The starting design was a 65-residue minibinder that lay against the addiction module toxin RelE of Pseudomonadota, mainly through its third helix, with support from its second. All structures described here were computed models of target and binder together, and the binding outcomes were predicted from them rather than measured.

Target sequence: MADSLHTVIETDIYLRSAERIMTESERMSVVDVLAADPWAGDVIPGTGGLRKVRVPLAGLGKRGGARVIACFVTERGVYLLLAYAKNDQANPTPAQAQALARLVETLF

Starting design: MNLSEVLRELKKISRKFENGEIDPTEFGNRIKRVTEENRGGLSEDELAIILFAQIEAVALFLASI

Co-folded model of the target and the binder:
Amino acid sequence: MADSLHTVIETDIYLRSAERIMTESERMSVVDVLAADPWAGDVIPGTGGLRKVRVPLAGLGKRGGARVIACFVTERGVYLLLAYAKNDQANPTPAQAQALARLVETLF
Amino acid sequence: MNLSEVLRELKKISRKFENGEIDPTEFGNRIKRVTEENRGGLSEDELAIILFAQIEAVALFLASI
Repeated sequence: MADSLHTVIETDIYLRSAERIMTESERMSVVDVLAADPWAGDVIPGTGGLRKVRVPLAGLGKRGGARVIACFVTERGVYLLLAYAKNDQANPTPAQAQALARLVETLF
Repeated sequence: MNLSEVLRELKKISRKFENGEIDPTEFGNRIKRVTEENRGGLSEDELAIILFAQIEAVALFLASI
């Protein structure tokens, strides 16, 4: 049995957003990366622990925005929250980050 | 409320937010109120189910940005 793999849980919002911008193969690669290392991404400042992971879609040669996966790590696993093209969404503003942190606080 | 009632309420709040009936601040406040007021009456397994619904609400908020 493979040791050290973490559960990856895909929310409905993530699935819908990811289908628009990633192939199934690319989505499986994201799951594999995060199952091996849920902390692979960077913390989104001020959000109470939300993280973002840049997707290394190697070898495609396409011009297009980078793809980013927002996620959240818990004792039960890593939850995939949203997939987006980098140029379609910036980091949350301080006010948005505070509102997110308040909502994330309900998880504990 | 019991588990089913909590889940139904969370879904109702999320639908209102998606429809623009409540703003992001009210959305967060209602989710927090429902979960906090009912936490003591739910088992650990039931709270895990509620956790997923709460995380779906976080994802919905993120998508609204």

Along the binder's third helix, Phe52, Ile55, Ala59 and Leu62 covered a surface that included the RelE strand residues Ile9, Tyr79 and Leu81. Binder Leu51, Gln54, Val58 and Phe61 met the target's C-terminal helix around Leu100, Leu103 and Leu107, and the binder's second helix rested on target Leu103 and Thr106. Each variant was compared with the working design, the best ranked up to that point, and all replacements refer to the binder.

The replacement p.Leu51Lys left predicted binding essentially unchanged. Lysine lay against target Leu107 as leucine had, suggesting that its aliphatic stem could supply a similar contact. Leucine was retained.

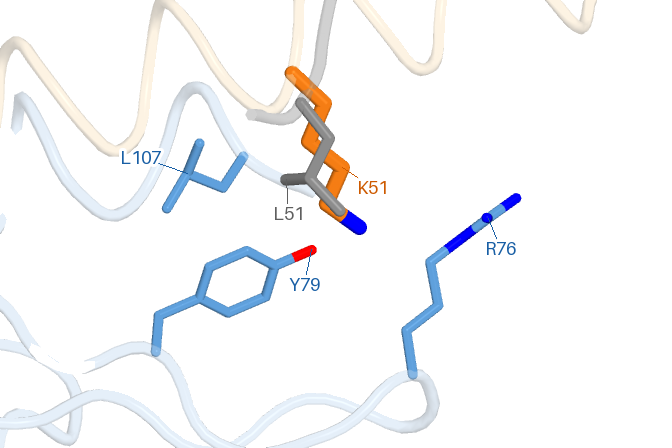
The p.Leu51Lys site, with the old side chain in gray, the new one in orange, and target Arg76, Tyr79 and Leu107 in blue. The close-ups each come from a single predicted structure, whose polar contacts are dashed; some don't hold up in repeat predictions, and the text doesn't count them.

The variant p.Glu56Lys + p.Leu60Tyr was disfavored by the calculation. In the third helix, lysine removed a negative charge near target Asp12 but gave up the glutamate's hydrogen bond to that residue's backbone. Tyrosine only grazed target Ile13, where leucine had packed. Either loss could have outweighed the relief of charge repulsion.

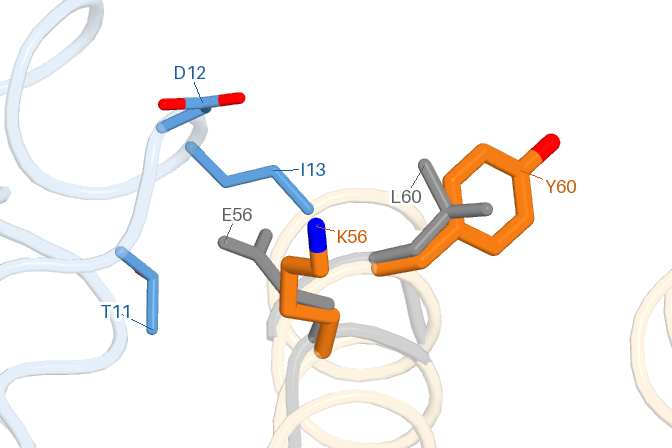
The p.Glu56Lys + p.Leu60Tyr sites with target Thr11, Asp12 and Ile13.

With p.Gln54Val, predicted affinity was higher. Glutamine had hydrogen-bonded to the side chain and backbone of target Thr106, whereas valine kept only the packing against target Leu107. A nonpolar group may have suited this leucine-rich surface better than an amide, which is costly to remove from water. Elsewhere, binder Lys32 gained a salt bridge to target Glu105, and binder Ile65 reached target Gln89. This variant became the working design.

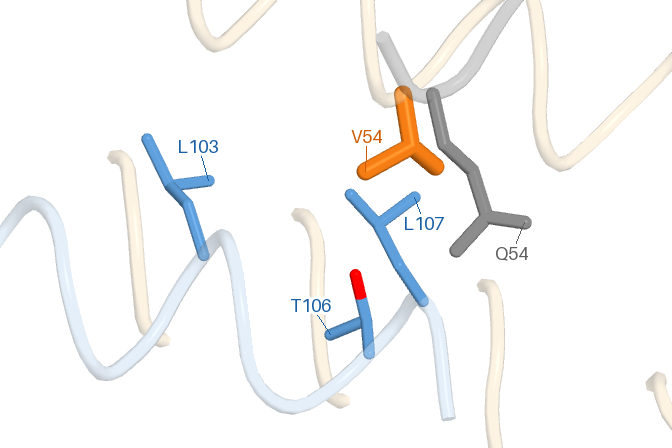
The p.Gln54Val site with target Leu103, Thr106 and Leu107.

The pair p.Leu62Arg + p.Ile65Met was predicted to be strongly deleterious. Binder Leu62 had nestled among target Leu50, Leu81 and Leu100, while the terminal Ile65 had met target Gln89, Pro92 and Gln96. The variant could not be placed reliably, so its contacts were unknown. Burying a charge among leucines was a plausible cause, although methionine may have contributed.

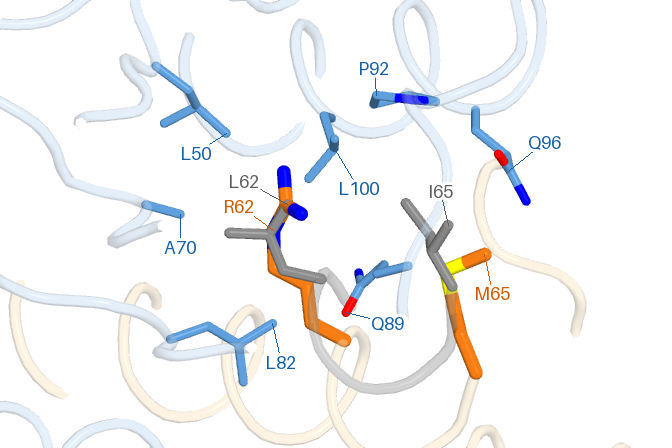
The p.Leu62Arg + p.Ile65Met variant laid onto the earlier pose, with target Leu50, Gln89, Pro92, Gln96 and Leu100.

The calculation scarcely distinguished p.Val54Ala + p.Glu56Arg from the working design, which was kept. Alanine lost most of valine's contact with target Leu107. Arginine formed a salt bridge with target Asp12 and leaned on Ile13, but also approached the positive charge of target Arg16. Binder Phe27 and Ile65 lost contacts too, so gains and losses may have cancelled.

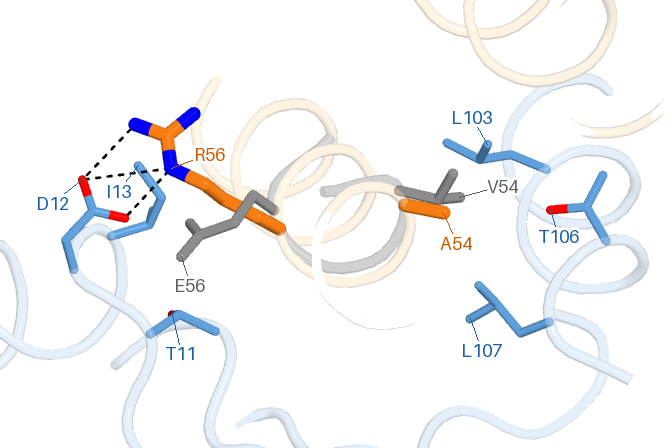
The p.Val54Ala + p.Glu56Arg sites with target Asp12, Ile13, Thr106 and Leu107.

Predicted binding was greatly reduced by p.Glu56Asp + p.Ala59Gly. The shorter aspartate remained near the like charge of target Asp12, without the backbone hydrogen bond or the packing against target Thr11. Glycine lacked the methyl group that had rested on target Ile13 and Leu81. Both new residues also favor helices less than those they replaced, and their effects could not be separated.

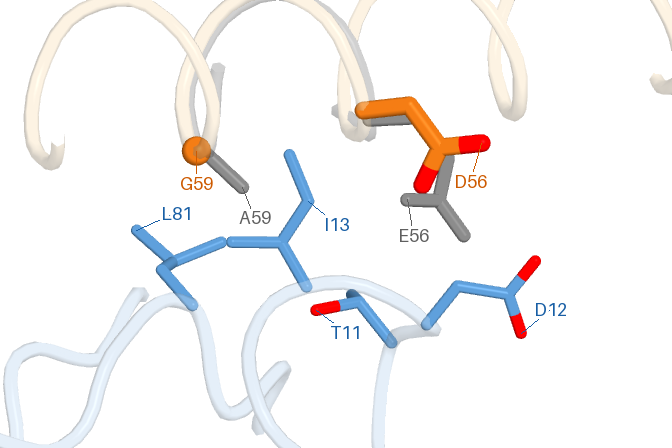
The p.Glu56Asp + p.Ala59Gly sites with target Thr11, Asp12, Ile13 and Leu81.

The variant p.Gly28Leu + p.Ala59Met was expected to be a much weaker binder. Gly28, in the binder's second helix, had only brushed target Leu103, whereas Ala59 had sat directly on target Ile13 and Leu81. No dependable complex emerged, but the earlier arrangement suggested that methionine had too little room.

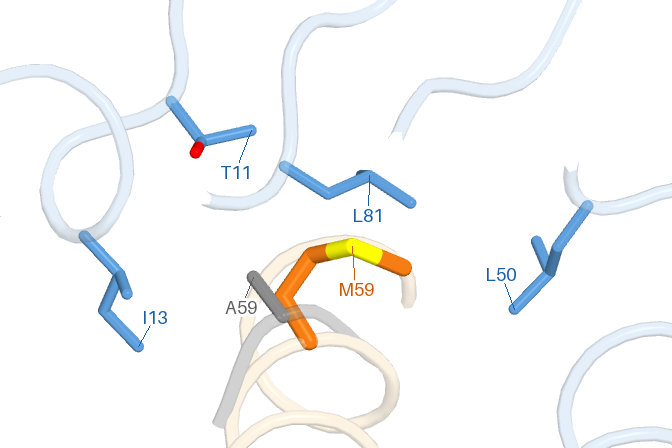
The p.Ala59Met replacement laid onto the earlier pose, with target Thr11, Ile13, Leu50 and Leu81.

For p.Arg39Trp + p.Ile65Gln, predicted affinity was far lower. Arg39, in a binder loop, had hydrogen-bonded to the backbone of target Thr106, and Ile65 had offered a nonpolar surface to target Pro92 and its neighbors. The variant's position on RelE was uncertain, leaving both tryptophan's bulk and glutamine's polarity as possible causes.

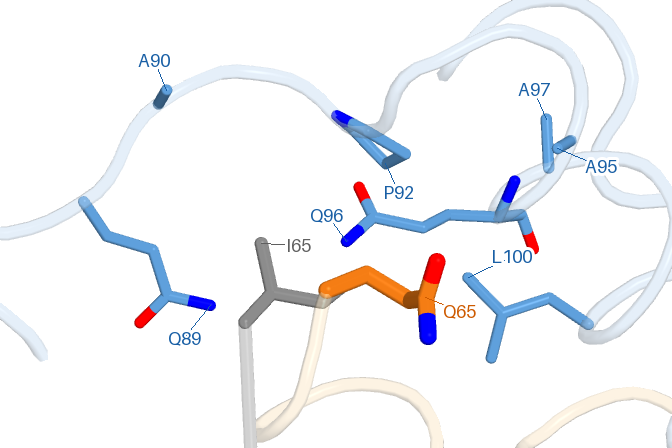
The p.Ile65Gln replacement laid onto the earlier pose, with target Gln89, Pro92 and Gln96.

The single replacement p.Ile55Gly reduced predicted binding. Isoleucine had spanned target Tyr79 and Leu107, which glycine hardly reached. Binder Leu51, Phe52 and Val58 also lost contacts, though others formed elsewhere. Removing this central side chain probably left a hollow in the interface and loosened the third helix.

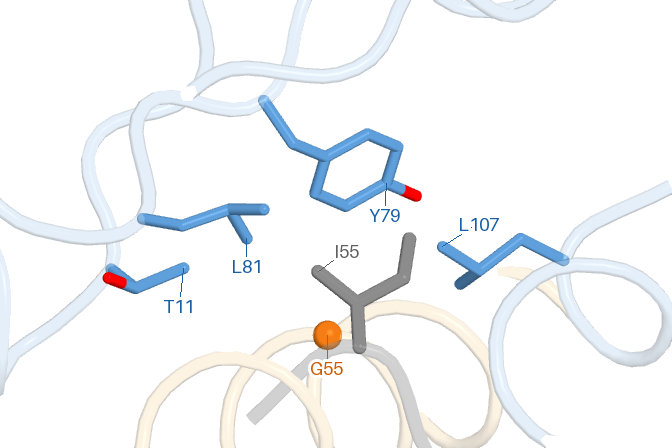
The p.Ile55Gly site with target Thr11, Tyr79, Leu81 and Leu107.

The calculation strongly disfavored p.Ala59Tyr. Alanine had fitted against target Ile13 and Leu81, and with tyrosine no convincing binding arrangement was found. Because the replacement was made alone, it gave more direct support to the inference that this space could not hold a large side chain.

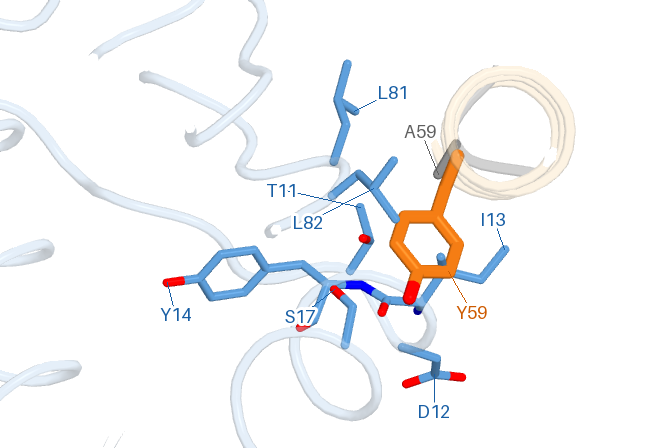
The p.Ala59Tyr replacement laid onto the earlier pose, with target Ile13, Tyr14, Leu81 and Leu82.

Combining p.Glu56Asp + p.Ala59Gln lowered predicted affinity sharply. The model was too uncertain to assign new contacts. Glutamine would have pushed a larger, polar group toward target Ile13 and Leu81, while aspartate may again have fallen short of the target's Asp12 backbone.

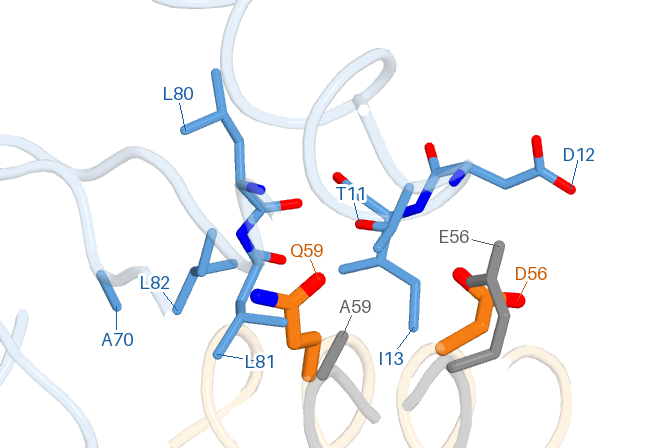
The p.Glu56Asp + p.Ala59Gln variant laid onto the earlier pose, with target Thr11, Asp12, Ile13 and Leu81.

The variant p.Ala63Met + p.Ile65Tyr was predicted to be highly deleterious. Near the end of the third helix, methionine engaged target Ile13 and Leu82, which alanine had scarcely reached. Tyrosine kept contact with target Pro92 and Gln96 but lost Gln89. These modest changes did not explain so large a decline.

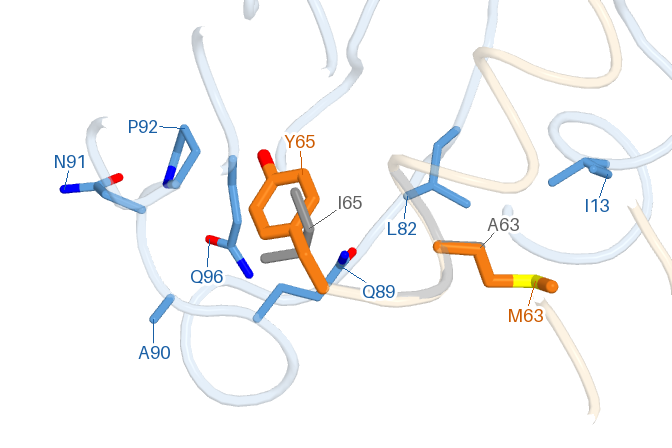
The p.Ala63Met + p.Ile65Tyr sites with target Ile13, Leu82, Gln89, Pro92 and Gln96.

The predicted effect of p.Phe52Glu was neutral. Phenylalanine had lain against target Thr11 and Tyr79. Glutamate still met Tyr79, hydrogen-bonded to it and formed a salt bridge with target Arg76, so polar interactions apparently compensated for the missing ring. The working design kept phenylalanine.

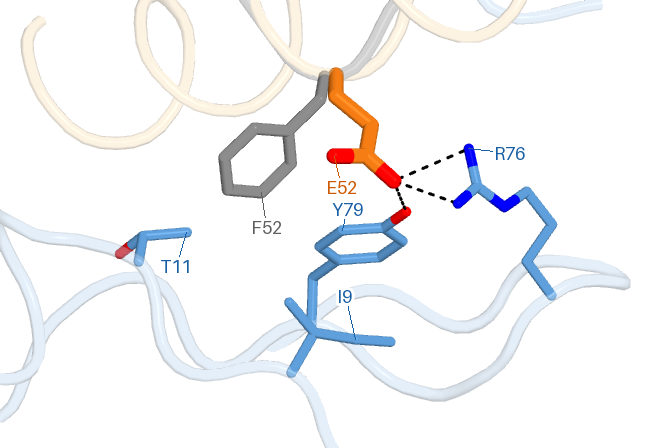
The p.Phe52Glu site with target Ile9, Thr11, Arg76 and Tyr79.

Predicted binding was improved by p.Gly28Leu + p.Ala63Lys. Leucine extended from the second helix onto target Ala99 and Leu100, and lysine lay along target Ile13 and Leu82, each replacing a marginal contact. The second helix gained contacts with target Gln96 and Thr106 while losing polar links to target Arg102 and Glu105. Added packing may have helped, but neither replacement could be credited alone, and methionine at position 63 had reached the same residues in a disfavored variant. Both were carried forward, and the tolerance of Leu28 here pointed to Met59 as the likelier fault in their earlier pairing.

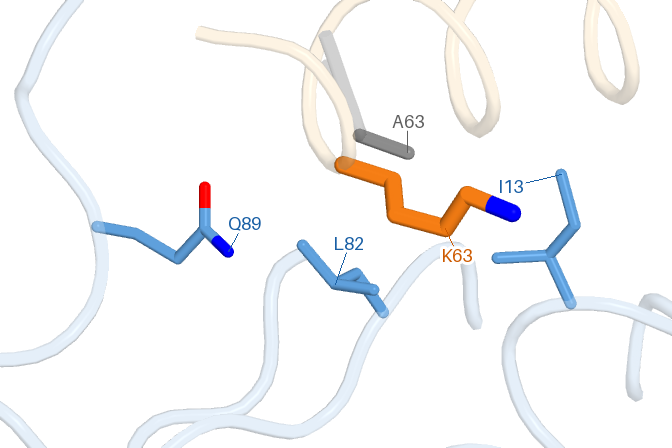
The p.Ala63Lys site with target Ile13, Leu82 and Gln89.

The variant p.Ile50Leu + p.Val58Ile was expected to be a stronger binder. In the working design, Val58 had touched target Leu81 and Leu100, and the slightly larger isoleucine reached Leu103 as well. Binder Leu51 gained contact with target Tyr79, and the backbone of Leu62 hydrogen-bonded to target Gln89. Binder position 50, also in the third helix, made no lasting target contact with either side chain. Fuller packing at position 58 was thus the simpler explanation, although an indirect effect of position 50 remained possible. Both entered the working design.

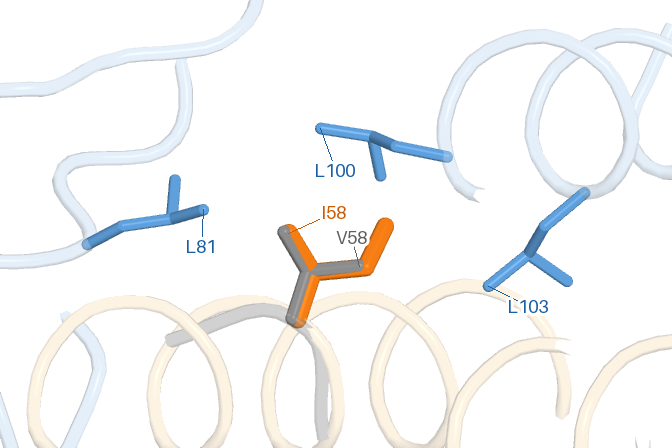
The p.Val58Ile site with target Leu81, Leu100 and Leu103.

With p.Arg39Val, predicted affinity was about the same, and arginine was retained. Valine lost the hydrogen bond to the backbone of target Thr106 and only skimmed that residue, suggesting that this bond contributed little.

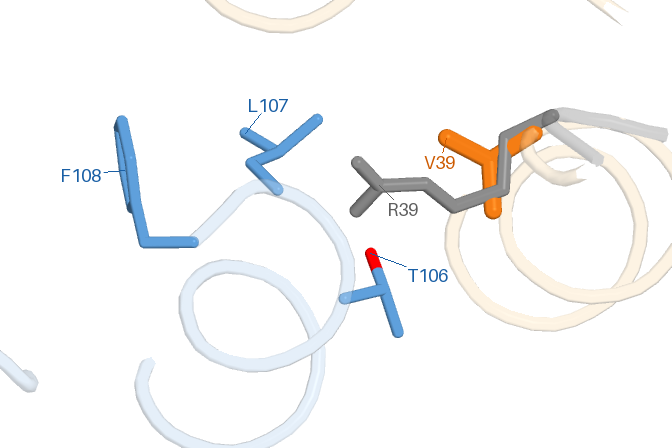
The p.Arg39Val site with target Thr106, Leu107 and Phe108.

The pair p.Ile31Tyr + p.Ile65Tyr reduced predicted binding. In the second helix, Tyr31 met target Leu103 as isoleucine had. Tyr65 kept the contact with target Pro92, added Gln89 and Gln96, and hydrogen-bonded to the latter. Packing also increased around binder positions 55, 58 and 61, but Ala48, Leu51 and Phe52 lost contact with target Arg76, Tyr79 and Ile9, respectively. One or both rings may have shifted the binder at the expense of that end of the interface.

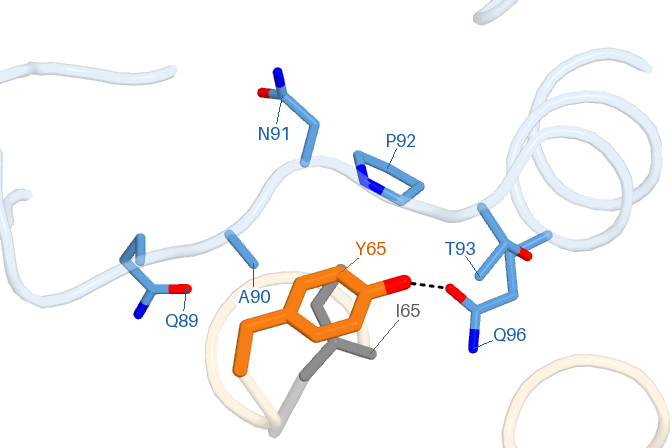
The p.Ile65Tyr site with target Gln89, Pro92 and Gln96.

The best design overall carried p.Gly28Leu + p.Ile50Leu + p.Gln54Val + p.Val58Ile + p.Ala63Lys. Its predicted binding was greatly improved over the start, and its interface was modeled with confidence.

Final design: MNLSEVLRELKKISRKFENGEIDPTEFLNRIKRVTEENRGGLSEDELAILLFAVIEAIALFLKSI

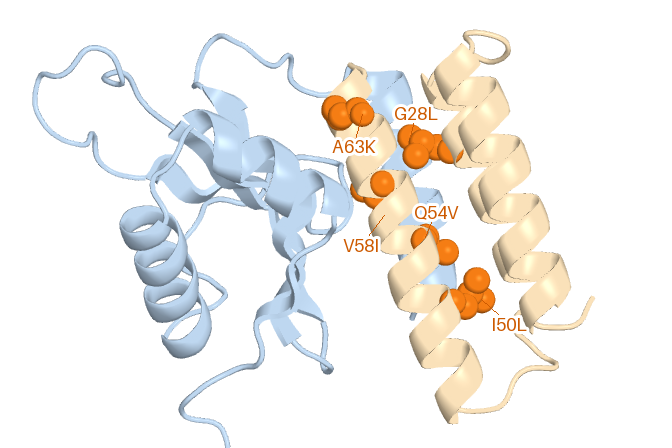
The final complex, with the target in pale blue, the binder in pale orange and side chains that differ from the start as orange spheres.

Taken together, the predictions favored a closely fitted nonpolar helix face over RelE Tyr79, Leu81, Leu100, Leu103 and Leu107. On the binder, this meant a compact nonpolar residue at position 54, substantial aliphatic side chains at 55, 58 and 62, and alanine at 59, facing target Ile13 and Leu81. Leucine at 28 and lysine at 63, favored as a pair, broadened the interface. The margins were more permissive, accepting lysine at 51, glutamate at 52 and valine at 39, although new salt bridges at 52 or 56 came with no net predicted gain. The clearest things to avoid were bulk at 59 and glycine at 55. On the less direct evidence of paired replacements, the predictions also argued against glycine at 59, aspartate at 56, arginine at 62 and exchanging the isoleucine at 65.